Refining a minibinder against a bacterial UspA domain

The starting design is a 91-residue minibinder modelled against a bacterial UspA domain-containing protein. All structures and effects on binding described here are computed, not measured.

Target sequence: MLNFKNILYSIDLDSKNISSLEKALEFAQFFNCPIHILYVNDIEAGYRHPTDREDAVALRVKEIVPESILENLDIIYAVSKGKTAEEIFRYAQNNNIDLIIVGHKHRGKLYSSLFDSTDVNIIDAASLPVLVIPEK

Starting binder sequence: QEPFKLVKMSLEEFKKFVEKAAELAKKGDEEEFRKFLEENGFKPLPGGGMFRPISLSSDPLAVIFAKSLSPEEIAEFFEQLYKFYKYRESQ

Predicted starting complex, target first:
Amino acid sequence: MLNFKNILYSIDLDSKNISSLEKALEFAQFFNCPIHILYVNDIEAGYRHPTDREDAVALRVKEIVPESILENLDIIYAVSKGKTAEEIFRYAQNNNIDLIIVGHKHRGKLYSSLFDSTDVNIIDAASLPVLVIPEK
Amino acid sequence: QEPFKLVKMSLEEFKKFVEKAAELAKKGDEEEFRKFLEENGFKPLPGGGMFRPISLSSDPLAVIFAKSLSPEEIAEFFEQLYKFYKYRESQ
């Protein structure tokens, strides 16, 4: 039976809607596994407060997620710079990720990659499921 | 605005779907397994992956599988997703 060993959530630091992040944290808690929170500094995304600092990502998460949720999780913060879809799947391959979870803002980029055959090799190389959580 | 045409599925209906997926995955016929997914609303993507927007217990989500995932890996993911939502229902 498949048991998740490492979950990846790709975070949008500009978003105030945390529903997809909260669900990713629920998955990590239920499966009792580490969760990687990855921020991809993608200059084409137009982020208001881009960062290359892992501690900035951690601070932002602590500001928007209750401590009662965070204190019982094994959270690994990471930052990369590049195209969002490429960096997500590269990180997943390099860090034994079993499940990728993304929210609404990354959905368009993942759909573009999946509909454009030039990017499909990155997804196939990851060989893992991607859970896309729509946000209202 | 909803981004997808959601397929609403009760947790009981999802359990039956998961059990059938596991049965077909054991047969090892990848084409039959993919046809089963298509018959149940999964849409093929240009890169060969599979995608389905669903609502489980009123919780919308979409599942995307890379082309390289085996039927057994996909069926096992469905089993884990069922366990998660079954657990959530009891909370």

The binder's third strand pairs with a target strand, with backbone hydrogen bonds from binder A62 and I64 to target V132 and V130. The following loop runs past target S127, L128 and P129. The binder's third helix lays F77, L81, F84 and Y87 over a hydrophobic surface that includes target F4, F27, F30, F31 and L99. Each candidate carries mutations in the binder and is compared with the template, the best design so far.

The first candidate combines F4R, A66K and F84L. Binder F4 lies against target R107 and Y111, A66 grazes target I123, S127 and L128, and F84 covers target E26, F27, F30 and F31. In a word, the predicted binding is worse. K66 hydrogen-bonds to the backbone of target I123, but R4 finds no stable partner and L84 keeps only target F27 and F30. Losing two aromatic rings may outweigh the new bond.

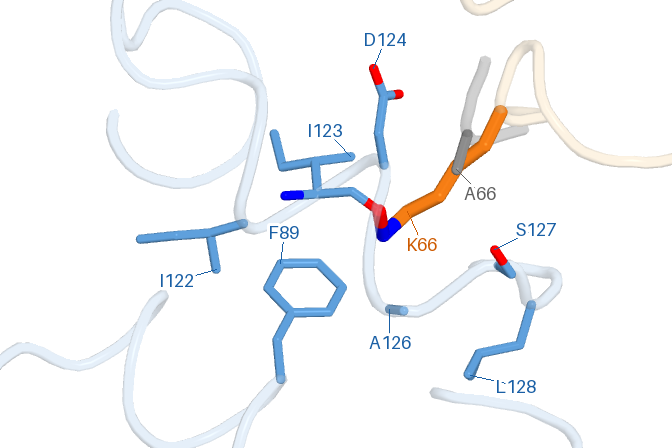
A66K near target I123, S127 and L128, with the old side chain gray, the new one orange and target residues blue. Here and below, any dashes link polar atoms that lie close in one sampled model; the text counts only contacts that most of the models share.

The next candidate has F51L, K67E and L69F. Binder F51 skims target Y111, K67 has no regular partner, and L69 rests on target S127, L128 and P129. This variant shows reduced binding in the prediction. F69 keeps the same neighbours, while L51 and E67 hold nothing. One possible cost is the negative charge now placed near target D124.

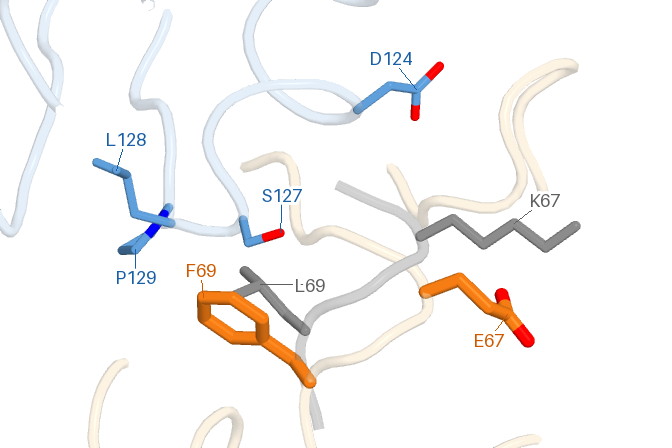
L69F and K67E with target D124, S127, L128 and P129.

F51G, P60Q and K67R revisit two of these positions and alter a strand proline that lightly meets target K23 and P134. Overall, the change is predicted to be neutral. R67 forms a salt bridge with target D124, Q60 brushes target I133 and P134, and G51 makes no lasting contact. Small gains and losses may cancel, and the starting design remains the template.

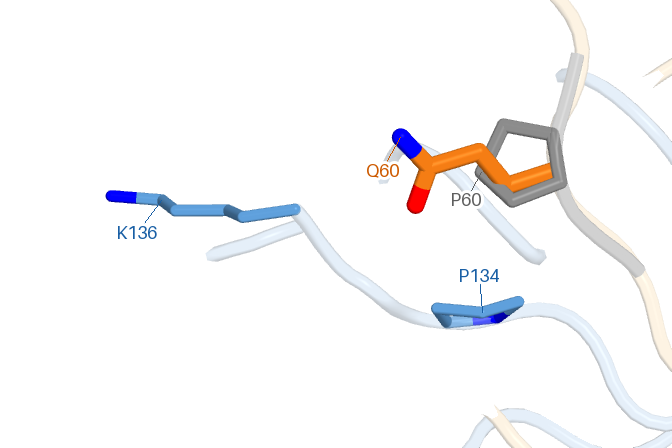
P60Q beside target P134 and K136.

A66Y alone replaces the small loop alanine at the edge of target I123, S127 and L128. Predicted affinity improves over the template. The tyrosine lies against target F89, I123 and V130 and hydrogen-bonds to the backbone of target L114, while binder K67 gains a salt bridge to target D124. A large ring with a polar tip probably fills hydrophobic space that alanine leaves empty. A66Y is carried forward.

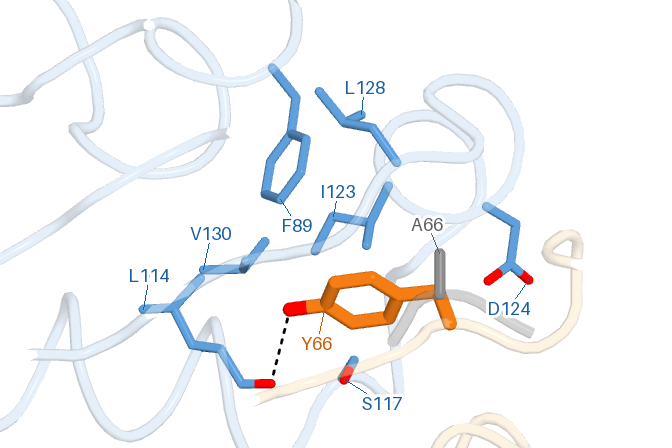
A66Y among target F89, L114, I123 and V130.

L69I and Q80K come next. Binder L69 sits on target S127 through P129, while Q80, in the third helix, touches target F4 and F31 and bonds to the backbone of target L2. The one-word verdict on predicted binding is better. I69 gives up target P129, but K80 extends along target L2, N3, F4 and F31 and bonds to the N3 backbone. Lysine's long, flexible chain may suit this site, though its contribution is not isolated. Both mutations join the template.

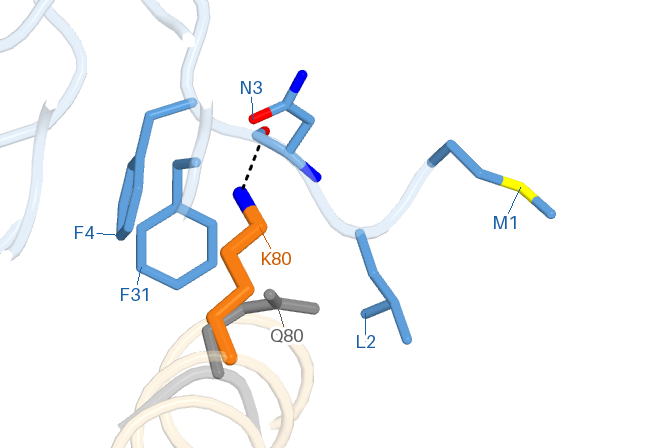
Q80K with target L2, N3, F4 and F31.

Another candidate combines F4W, K67F and E79Q. In the template, binder F4 touches target Y111, K67 pairs with target D124, and E79 leans on target L2. The variant shows weaker modelled binding. W4 reaches target R107 as well as Y111, but F67 and Q79 lose their partners. The missing salt bridge is a plausible cause, since phenylalanine cannot complement an aspartate's charge.

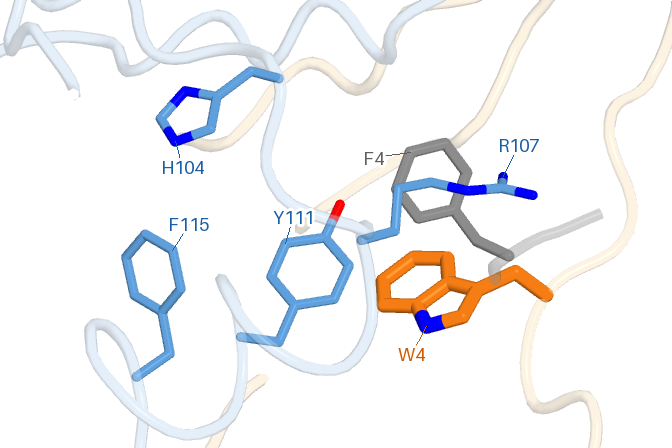
F4W near target H104, R107, Y111 and F115.

K67N and S68M alter adjacent loop residues. Binder K67 supplies the salt bridge, and S68 bonds to the backbone of target D124 while touching target A125 and S127. The predicted result is a setback. N67 has no consistent contact, M68 keeps only target S127, and binder Y66 loses target F89 and its hydrogen bond. The loop's polar contacts may help seat the tyrosine.

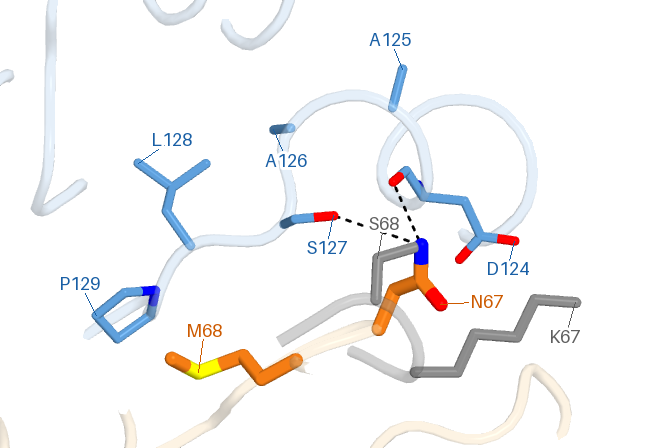
S68M and K67N along target D124 through P129.

F51M and F77E replace two phenylalanines. Binder F51 now rests on target F115, and helix residue F77 nestles among target F4, L99, P129 and L131. Predicted affinity falls far below the template's. E77 retains only target F4 and P129, and M51 merely grazes target Y111. Placing a carboxylate among hydrophobic side chains is probably costly, though both mutations shed contacts.

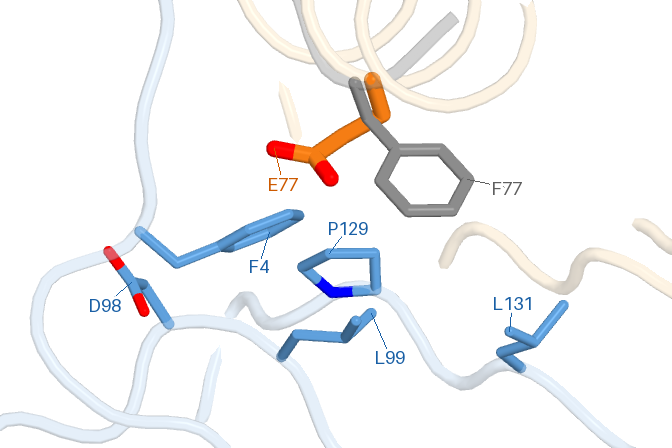
F77E among target F4, L99, P129 and L131.

F4E and Y66A change the binder phenylalanine beside target Y111 and the tyrosine that meets target F89, I123 and the L114 backbone. Put in one word, the prediction is worse. E4 holds no partner, and A66 touches only target I123 and D124. The result fits the earlier gain from tyrosine, although F4E may add to the loss.

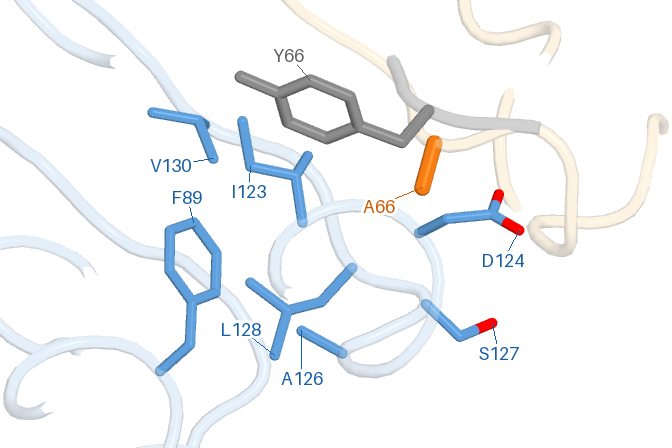
Y66A with target F89, I123, D124 and V130.

Y66R, E79P and K80Q alter that same tyrosine and two helix residues, both touching target L2, with K80 also reaching target N3, F4 and F31. This variant shows diminished binding in the model. R66 keeps only target I123, P79 loses contact, and Q80 returns to its earlier partners. Arginine seems a poor substitute for the ring, and proline may also strain the helix.

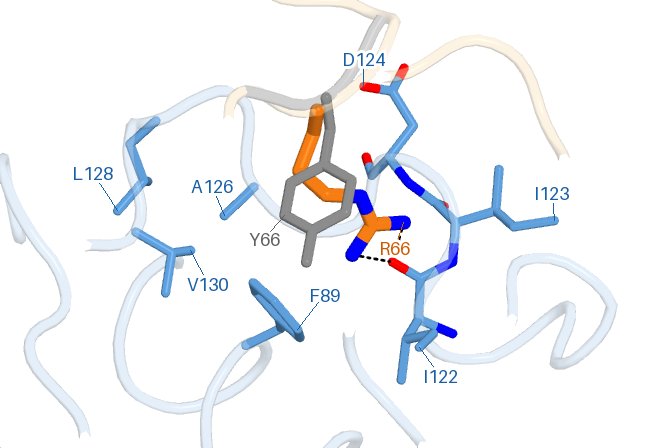
Y66R near target F89, I123, D124 and V130.

F4W is now tested alone, enlarging the binder ring that touches target Y111. In summary, the computed effect is neutral. W4 settles against target H104, F115, V132 and P134, yet these contacts bring no clear advantage, and the template keeps phenylalanine. The earlier loss with F4W therefore more likely came from K67F or E79Q.

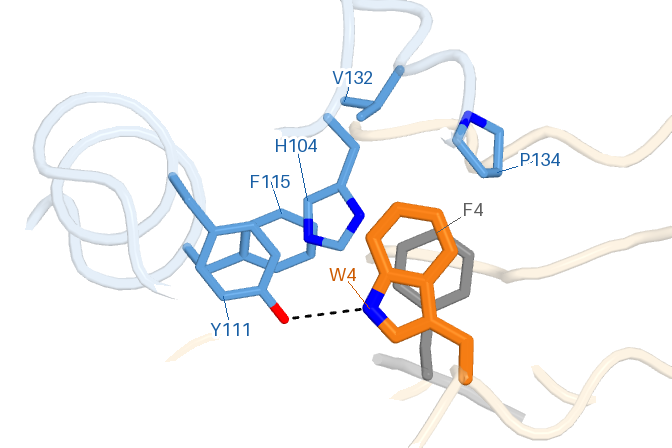
F4W with target H104, Y111, F115, V132 and P134.

Y66M, S68G and I69L rework the loop. Binder Y66 meets target F89, I123 and L114, S68 bonds to the target D124 backbone, and I69 touches target S127 and L128. Expected affinity drops relative to the template. M66 finds target L114, A126 and V130 but forms no hydrogen bond, G68 only skims target S127, and L69 regains target P129. Hydrophobic contact alone may not replace the two lost hydrogen bonds.

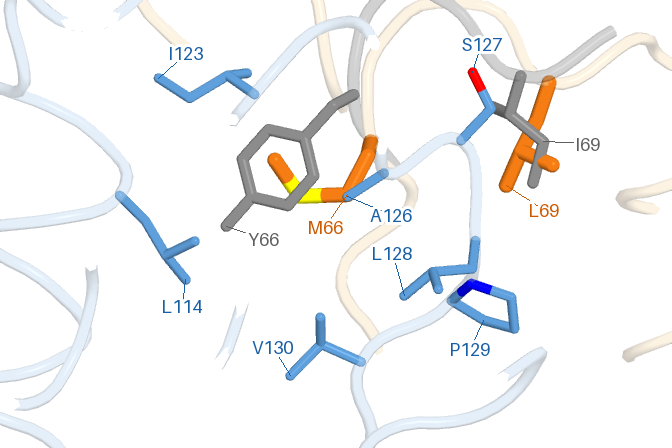
Y66M and I69L with target L114, I123 and A126 through V130.

Y87F removes the hydroxyl from a helix residue lying on target F30. The word for the predicted effect is neutral. F87 keeps that contact, suggesting that the hydroxyl contributes little. The template is unchanged.

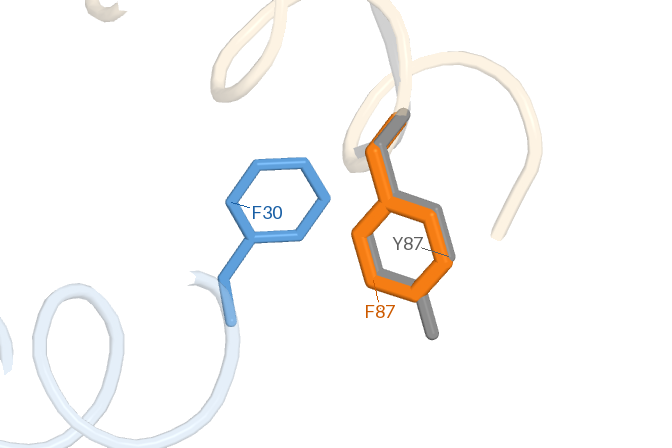
Y87F beside target F30.

A62G removes the methyl group from a strand residue paired with target V132. The variant shows essentially unchanged predicted binding. Glycine preserves the hydrogen bond, which needs only backbone atoms. The template keeps alanine.

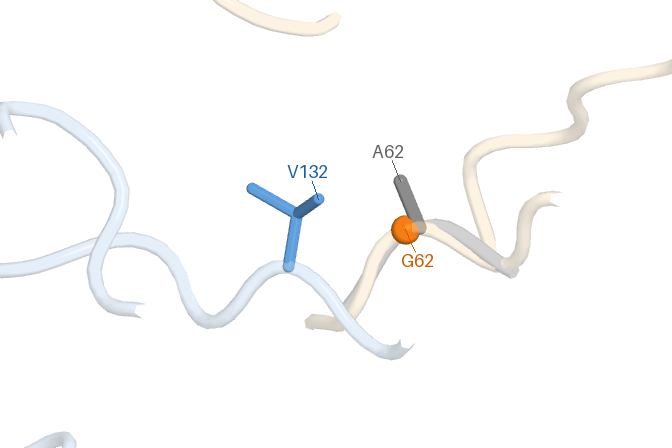
A62G beside target V132.

F77W and K83R enlarge two helix residues. Binder F77 contacts target F4, L99, P129 and L131, and K83 lies on target F30. The computed outcome is a large setback. W77 keeps the same partners, and R83 even adds target M1 and a bond to the target L2 backbone. These contacts do not explain the loss, though tryptophan may be too bulky for the site.

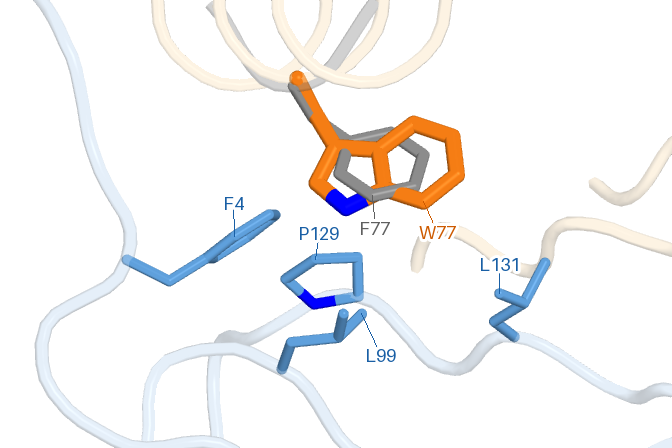
F77W among target F4, L99, P129 and L131.

E2L, F42V and E73Q involve residues with little hold on the target. Binder E2 and F42 have no stable contacts, and E73 just reaches target S127. Modelled affinity rises above the template's. The new binder L2 lies against target H104 and P134, Q73 bonds to the target S127 backbone, and V42 stays off the interface. Either new contact could help, as could removing two negative charges. All three mutations enter the template.

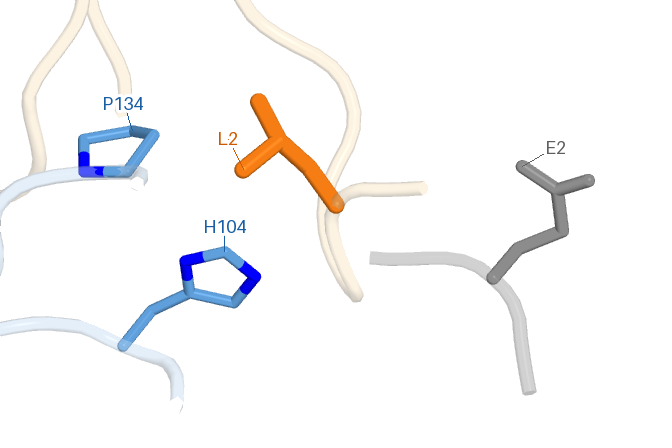
E2L near target H104 and P134, with the old binder laid onto the new pose.

E79I and L81F change helix residues that touch target L2 and F27, respectively. In a word, predicted binding is worse. I79 keeps target L2 and F81 adds target L131, but binder K67 loses its salt bridge and binder F84 loses target K23. Extra bulk may shift the binder, although the local contacts offer no clear explanation.

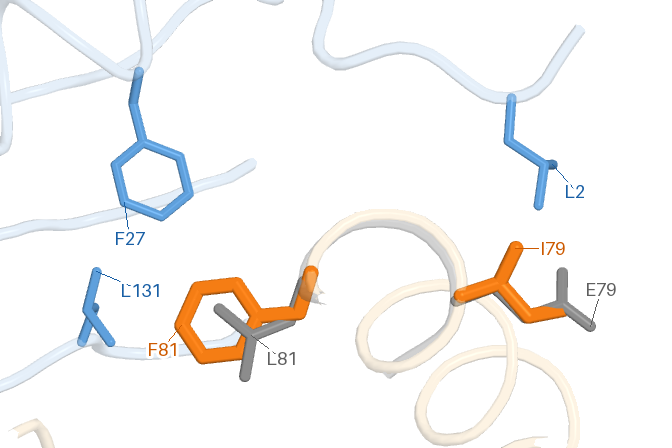
L81F and E79I with target L2, F27 and L131.

P60M, I64A and K83P follow. Binder P60 rests on target P134, I64 meets target L114 and F115 while pairing with V130, and K83 touches target F30. This variant shows much weaker predicted binding. A64 keeps its backbone bond but loses target L114, and M60 only brushes target P134. P83 touches target M1 and F30, while neighbouring binder K80 loses target F31. Thinner strand packing and a proline-distorted helix are both plausible causes.

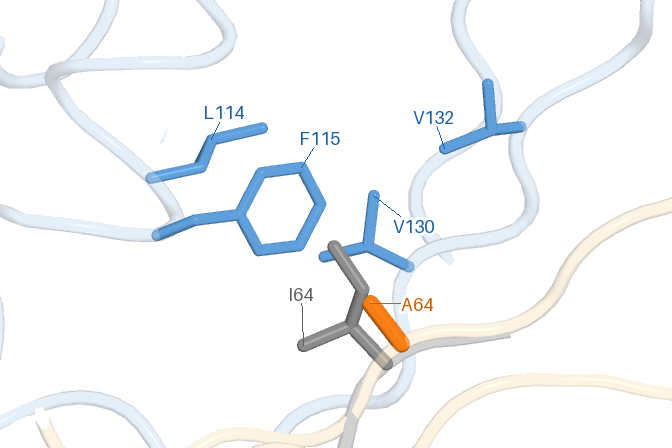
I64A with target L114, F115, V130 and V132.

A62Q, F65A and Y66L span the strand and loop. Binder A62 pairs with target V132, F65 covers target P129, and Y66 contacts target F89, S117, I123, A126 and the L114 backbone. The prediction amounts to a major setback. Q62 retains its backbone bond, but neither A65 nor L66 maintains any contact. Removing two adjacent rings probably strips this region of its hold.

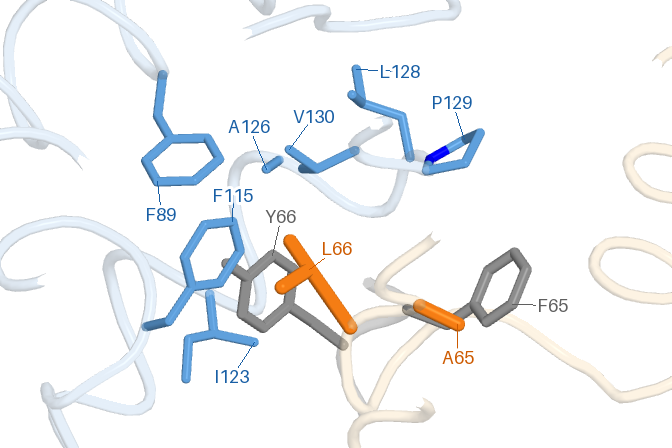
Y66L and F65A with target F89, I123, A126, P129 and V130.

The best design overall is thus the template carrying E2L, F42V, A66Y, L69I, E73Q and Q80K. It is predicted to bind far better than the starting design, with a confidently modelled interface.

Final binder sequence: QLPFKLVKMSLEEFKKFVEKAAELAKKGDEEEFRKFLEENGVKPLPGGGMFRPISLSSDPLAVIFYKSISPEQIAEFFEKLYKFYKYRESQ

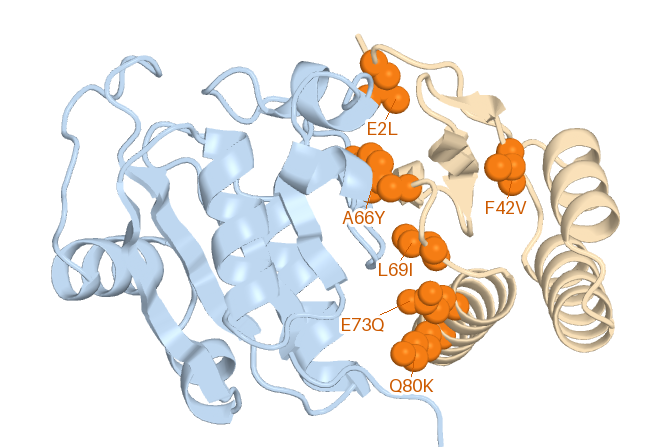
The final complex, with the target pale blue, the binder pale orange and side chains that differ from the start as orange spheres.

Against this target, the predictions favor a strand paired with target V130 and V132, backed by hydrophobic side chains at binder positions 64 and 65. The clearest preference is for tyrosine at binder position 66, its ring against target F89 and I123 and a hydrogen bond reaching the target L114 backbone. Beside it, they favor a positive residue at 67 for target D124 and a small polar one at 68.

Along the binder helix, the favored design keeps F77, L81 and F84 against the target's hydrophobic face, with either tyrosine or phenylalanine at 87. Binder K80 along the target's N terminus, L2 beside target H104 and P134, and I69 and Q73 by target S127 all belong to predicted improvements, though none is tested alone. The changes to avoid, judging mostly from combined mutations, are charge or extra bulk at binder position 77, prolines within the helix, smaller side chains at 64 and 65, and loss of the tyrosine at 66 or the positive charge at 67.